Engineer: The target is an HD domain-containing protein: MTVSEVMEKMIKESKGSFRDINHFLKVWGYARNIGKGENLDDNTQKTLEIAAIVHDISCPSLREKYGEADGKKQEEVSSPMIGKFFEDTDISKSMLDRIDFMIAHHHTYTDIDGIDLQILLEADFLVNADEMKLKKEAIEEMMRKVFKTETGIRYLKSLFLDR

The starting minibinder is: HHSPPSLSGMSFEEKLKELKKLLAQLADGKKATKEIYKKLKEVYKEAVAEASEEEREEIDEEFGPRIDFALRTILFFFFPVFAKDDQ

Structure prediction before any mutation:
């Protein structure tokens, strides 16, 4: 299953929610380009891009269920949804397990065990910082506390700090 | 078919205004507190629980990804929530 096929399937399953679709398109765009800037191998790059596309798969369901979207509830809902999303595909078990782990850990900034999850966190923040209209002080704190990639930091500075 | 007054005593329209205000406060790191986060969660939960189908679509259209980020992430990383020495 290619990145483009995942993108098309995720758009289809988002049922015309342009706000959600535009959100994951932007996260994917940053994740892809940060990954290229960090010279990831092909398998890690593909894993990162697929994870970026599907990382918020559970959010519409969690919003529908009262806004109780803590990290543990998201993990309990997202893992079965990821399994079903890929059930009839040729994705390897190891890639599926990695995507599932990355999604479970992308919002708490804990257990950052690899460059792929690190980039996903950075890309997700770049989009959320704009959508939420975060002030520069909050963005600078996030850069100091969480950002580690050279490419991600350059993007964050260009978007929010070096104006 | 108007929703009855909520536990917070606000109408649906008043809840939407409050969500916008609370999100703006959370986006400003100097104004964000655990109390603002808790209020956002409470108002959002009530708005979703009491919303008609049409009102629910309005919430999702206006607040979708911003609510996701605010409820899961924003409090722990940017705001004086950690500077208020609560742990």

Analyst: All structures and binding effects discussed here are computed, not measured.

Engineer: The first step swaps the binder's K to Q at position 31, E to R at 61, I to L at 74 and F to V at 77. What happens?

Analyst: This is expected to be a stronger binder, and it becomes the baseline. In the binder's third helix, L74 settles against target M132 and L134, which isoleucine only grazed. V77 keeps phenylalanine's contacts with target Y109 and M142 and adds K145 and V146, suggesting a better fit to this largely nonpolar surface. R61 gives up a salt bridge to target R19 but keeps a backbone hydrogen bond. Loop position 31 stays clear of the target.

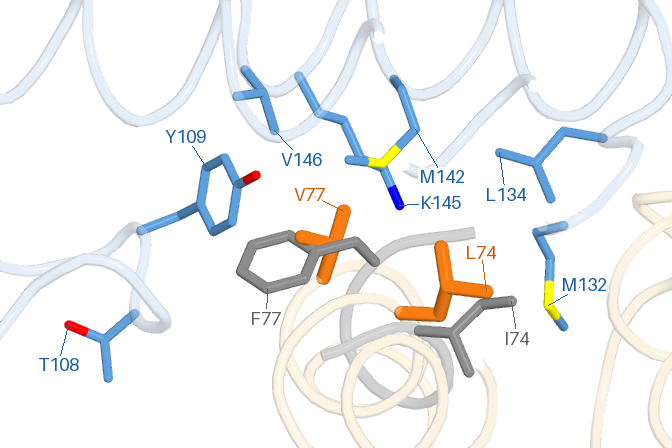
F to V at 77 and I to L at 74 near target Y109, M132, L134 and M142, with old side chains gray, new ones orange and target residues blue. These views use one predicted model apiece and draw its polar contacts as dashes; the text goes by what most predictions agree on, which may be fewer bonds.

Engineer: What about Y to K at position 44, V to L at 48, D to G at 60 and P to R at 65?

Analyst: The calculation favors it, so these swaps carry forward too. Proline at 65 only rested against target R19. Arginine, long and positive, forms salt bridges with target D20 and E131 and a hydrogen bond with H23, though it nears the positive R63. In the second helix, K44 pairs with target E68 and L48 reaches G67 and E68, where the old residues did little. These gains plausibly outweigh losing D60's salt bridge to target R63.

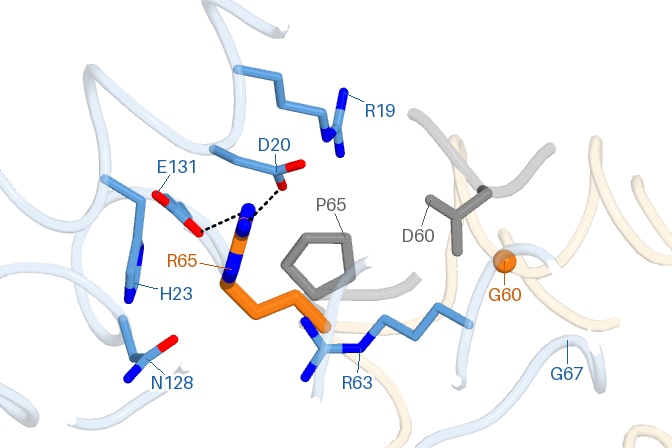
P to R at 65 and D to G at 60, with target D20, H23, R63 and E131.

Engineer: Next is L to W at position 26, D to W at 28, R to K at 65 and V to W at 77.

Analyst: It scores far below the baseline, with no reliable bound arrangement. Tryptophan may be too bulky where V77 nestled, or at the first-helix positions 26 and 28, which only skimmed the target. Lysine keeps the charge at 65 but lacks arginine's broad hydrogen-bonding group.

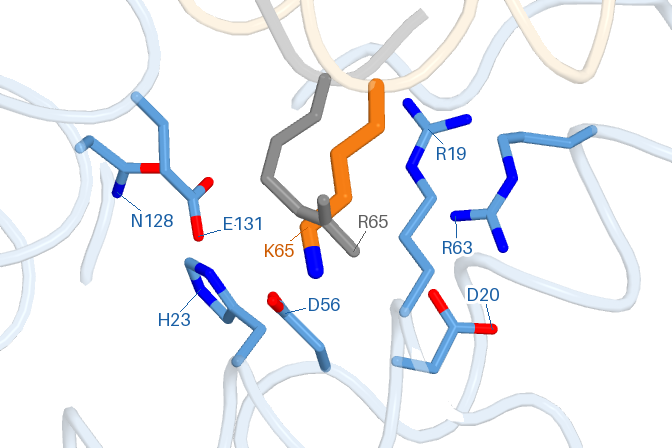
R to K at 65, with target D20, H23, D56 and E131.

Engineer: And G to K at position 60, G to S at 64, F to P at 69 and L to I at 74?

Analyst: Predicted affinity drops sharply, and the binder finds no convincing placement. F69 lay against target F125, N128, M132 and L134. Proline removes that ring and can kink the helix, making it a likely culprit. K60 also brings positive charge toward target R63.

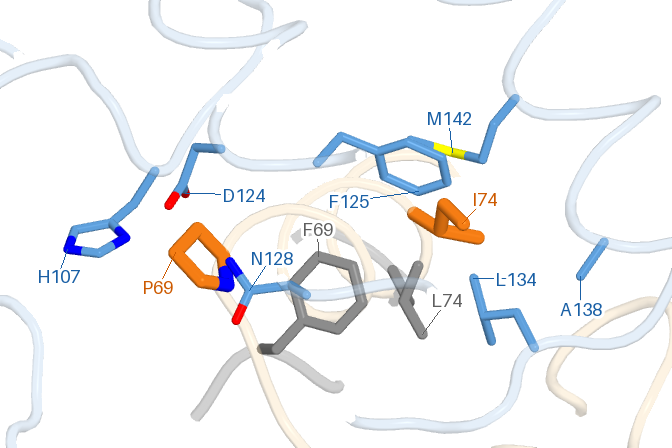
F to P at 69 and L to I at 74, overlaid on the baseline pose near target F125, N128 and L134.

Engineer: How about K to Y at position 44, R to E at 61, L to G at 75 and V to I at 77?

Analyst: That is expected to be a weaker binder. Y44 loses the salt bridge to target E68, and I77 trades target Y109 and V146 for A138 and E141. E61 regains its salt bridge with target R19, evidently without making up the difference. Position 75 has no lasting contact either way, but glycine may loosen the helix.

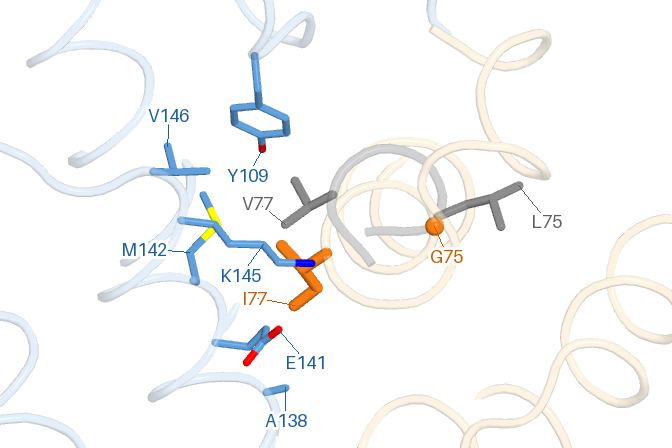
V to I at 77 and L to G at 75, with target Y109, A138, M142 and V146.

Engineer: Take G to P at position 60, R to H at 65, F to R at 69 and R to H at 72.

Analyst: The calculation strongly disfavors it and yields no dependable complex. Histidine is shorter than arginine and mostly neutral, so it probably cannot replace R65's salt bridges or R72's hydrogen bonds to target H107 and the A69 backbone. R69 also puts a charge where a ring met largely nonpolar residues.

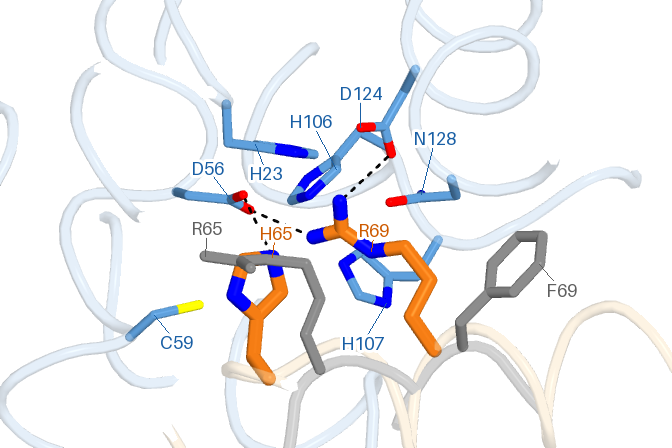
R to H at 65 and F to R at 69, with target H23, D56, H107 and N128.

Engineer: What of L to F at position 23, E to A at 62, R to G at 65 and D to W at 68?

Analyst: This is expected to reduce affinity greatly, and how it would dock is unclear. Glycine strips away the side chain that reached target D20 and E131, while tryptophan cannot replace binder D68's salt bridge to target R63. Losing both charges may explain the result.

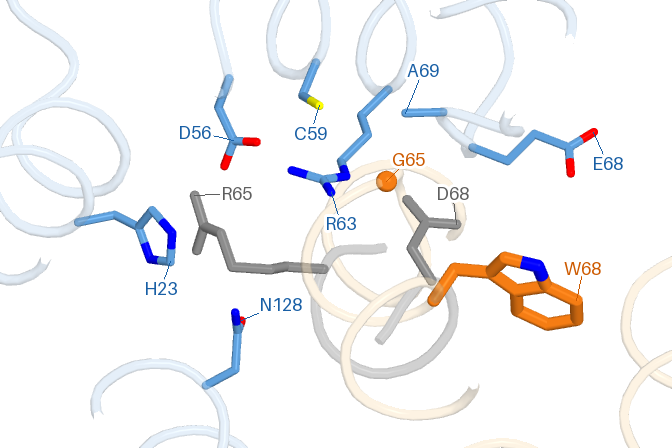
R to G at 65 and D to W at 68, overlaid on the baseline pose near target H23, D56 and R63.

Engineer: Now E to T at position 57, R to L at 61, R to L at 65 and F to L at 78.

Analyst: It scores well below the baseline, without a trustworthy binding mode. T57 removes a negative charge near target E64, which might help. But leucine at 65 can form no salt bridges, and at 78 it offers less surface than the ring that covered target A138, E141 and M142.

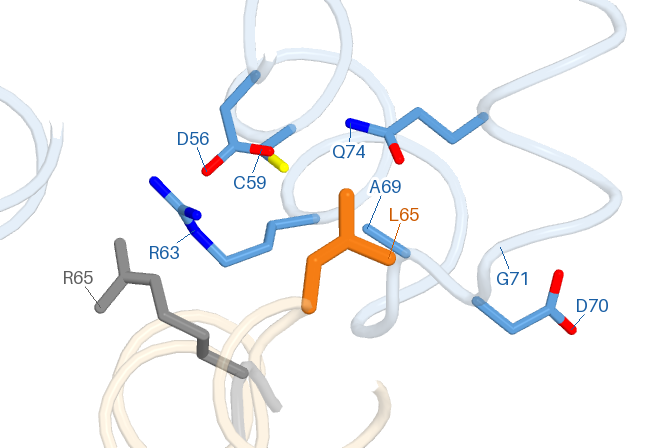
R to L at 65, with target D56, C59 and R63.

Engineer: Suppose we swap L to F at position 23, K to M at 30, R to I at 56 and R to D at 66.

Analyst: A much weaker binder is expected, with its position unresolved. The binder's loop residue K30 paired with target E137, and its R56 hydrogen-bonded to the backbone of target K65 while lying along Y66. Nonpolar side chains cannot supply those polar interactions. Binder R66 lay against target E131 and M132, where aspartate may be repelled.

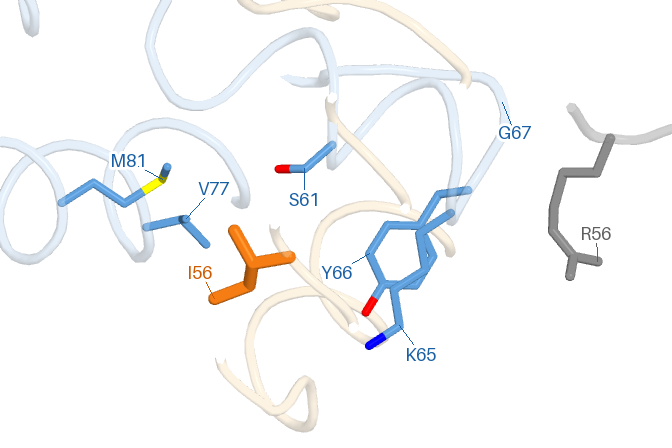
R to I at 56, overlaid on the baseline pose near target K65, Y66 and G67.

Engineer: And L to V at position 48, E to D at 53, G to D at 60 and R to K at 66?

Analyst: The calculation disfavors it. D60 gains salt bridges to target R19 and R63, but the shorter V48 no longer reaches target G67 and E68, and K66 only brushes E131 and M132. Binder K44 also loses its salt bridge, and R56 its hydrogen bond. Position 53 stays out of contact. The new charge pairs apparently fail to offset these losses.

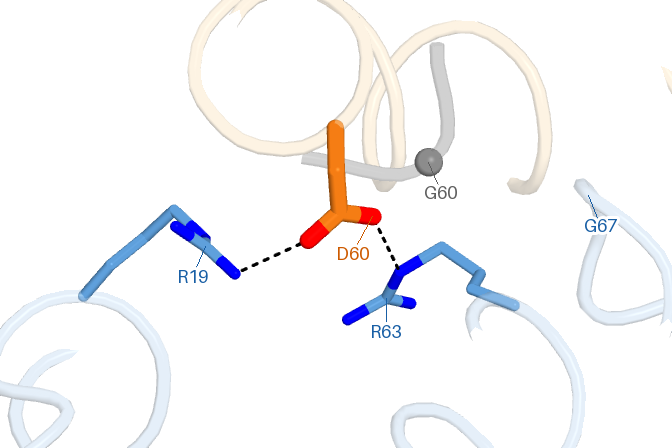
G to D at 60, with target R19, R63 and G67.

Engineer: What about K to Y at position 44, L to V at 48, R to K at 65 and V to I at 77?

Analyst: It falls far below the baseline in the calculation. K65 pairs with target D56 instead of D20 and E131, and loses the hydrogen bond to H23. Y44 gives up the salt bridge to target E68, and I77 leaves Y109 and V146. The other three swaps each appeared in milder setbacks, which suggests that charge alone is insufficient at 65.

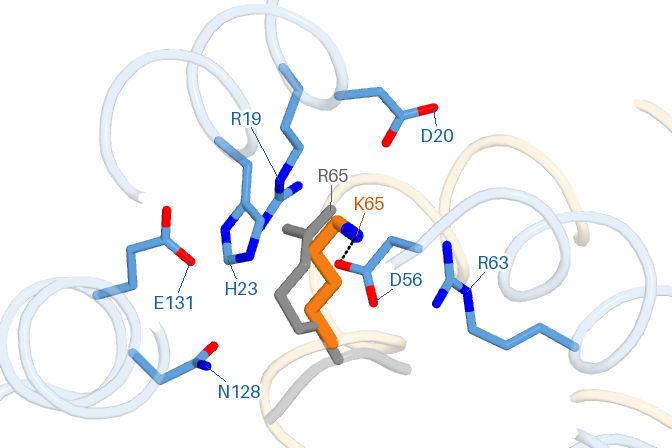
R to K at 65, with target D20, H23, D56 and E131.

Engineer: Next, K to E at position 30, R to L at 56, I to V at 59 and A to F at 70.

Analyst: A large loss of affinity is predicted, and no clear complex emerges. E30 would face the like-charged target E137, and leucine cannot make R56's side-chain hydrogen bonds. F70 may also crowd target M132, which alanine just grazed.

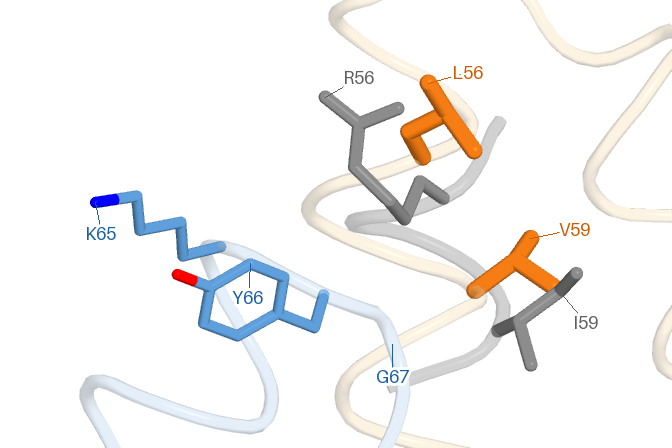
R to L at 56 and I to V at 59, overlaid on the baseline pose near target K65, Y66 and G67.

Engineer: How does it fare with K to Y at position 44, L to V at 48, R to K at 66 and R to N at 72?

Analyst: It scores below the baseline. N72 still touches target H107 and avoids the like charge of R63, but loses arginine's hydrogen bonds. Y44, V48 and K66 make only glancing contact, so the loss may be spread across the interface.

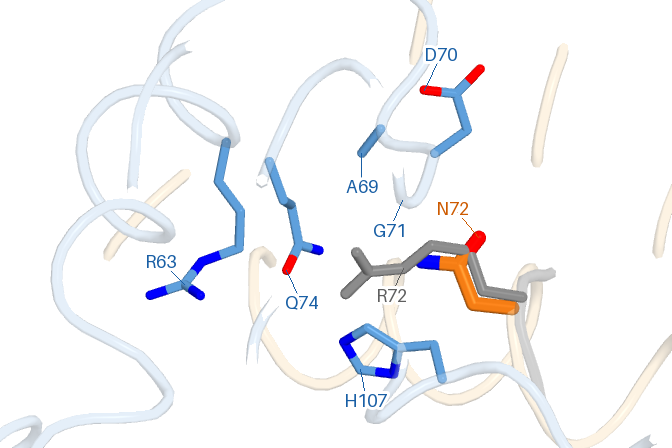
R to N at 72, with target R63, A69 and H107.

Engineer: Consider K to R at position 30, L to K at 48, R to T at 56 and R to Y at 72.

Analyst: This one is heavily disfavored by the calculation. R30 touches target E137 without the salt bridge, K48 and T56 lose their hold on the target's K65 to E68 stretch, and Y72 only skims H107. Long, flexible arginines seem to reach these polar sites better than threonine or a rigid ring does.

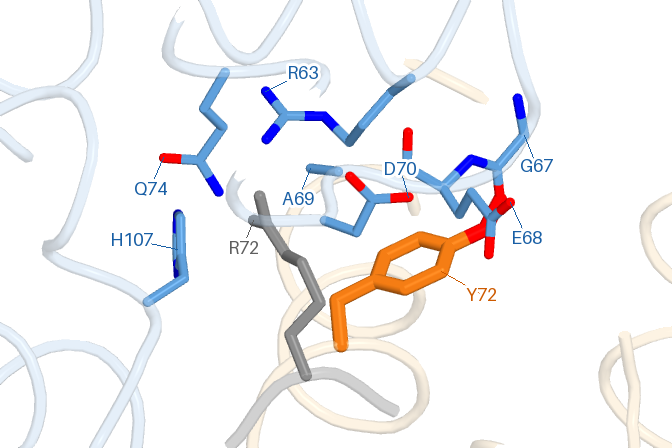
R to Y at 72, with target E68, A69 and H107.

Engineer: Then L to F at position 23, L to H at 26, R to E at 56 and R to G at 72?

Analyst: It is expected to bind far more weakly, with no settled placement. Neither glutamate nor glycine has a side chain that can donate the arginines' hydrogen bonds. F23 may also fit less well than leucine against target M132, though it is never tested alone.

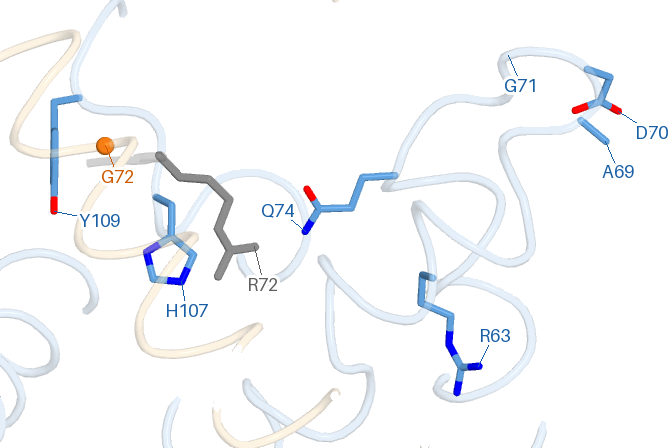
R to G at 72, with target R63, A69 and H107.

Engineer: What about K to Y at position 30, R to D at 56, D to E at 68 and R to G at 72?

Analyst: Its score is far below the baseline's, and its docking is uncertain. Both arginines are gone again, along with the charge that paired with target E137. Binder E68 keeps aspartate's charge, but the effect of its extra length cannot be separated from those losses.

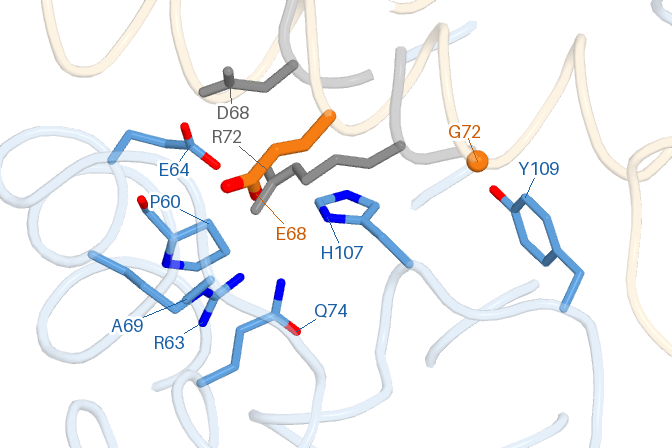
D to E at 68 and R to G at 72, with target R63, A69 and H107.

Engineer: And L to Q at position 26, A to E at 27, I to Q at 59 and F to H at 78?

Analyst: These swaps are expected to reduce affinity steeply, leaving no credible bound structure. Binder A27 sat against target M132 and L134, close enough for a backbone hydrogen bond with K135, so a larger, charged residue probably fits badly. H78 makes the contact with target M142 more polar. Positions 26 and 59 had little target contact, so any harm there might involve the binder's own fold.

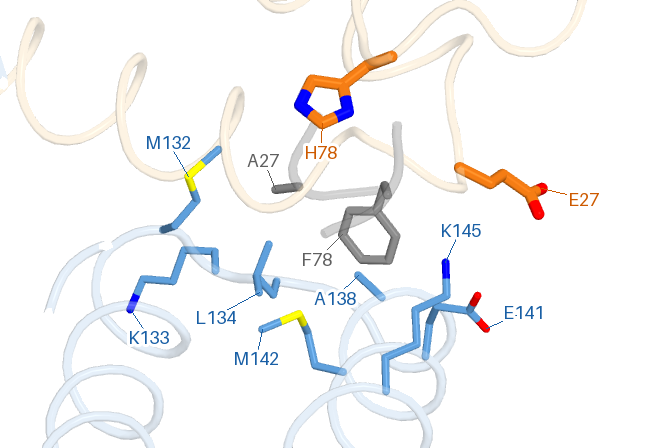
A to E at 27 and F to H at 78, overlaid on the baseline pose near target M132, L134 and M142.

Engineer: Which design comes out best?

Analyst: The one from the second step, carrying the swaps of the first two. It scores far above the start, with a confidently predicted interface: HHSPPSLSGMSFEEKLKELKKLLAQLADGKQATKEIYKKLKEVKKEALAEASEEEREEIGREFGRRIDFALRTLLFVFFPVFAKDDQ

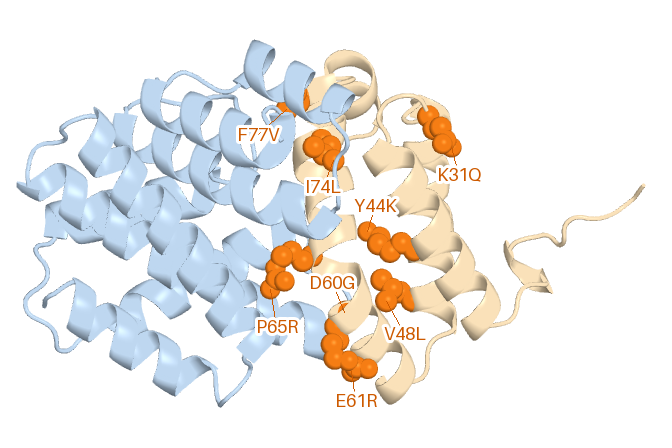
The final complex, with the target pale blue, the binder pale orange and changed side chains as orange spheres.

Engineer: So what does this target want from a binder?

Analyst: The predictions favor nonpolar cover for the target surface formed by Y109, F125, M132, L134 and M142. The binder supplies it with rings at 69 and 78, leucines at 23 and 74, a compact valine at 77 and a small alanine at 27.

Beside that, they favor long polar side chains: arginine at 65 for target D20, H23 and E131, at 56 for the K65 backbone, at 72 for H107 and at 66 along E131 and M132. Binder K30, K44 and D68 complement target E137, E68 and R63 respectively, while L48 reaches the target's G67 and E68.

They disfavor replacing those arginines, especially at 56 and 65, adding bulk or charge at the nonpolar contacts, and putting proline at 69. Since every step changes several residues together, each position's role remains an inference.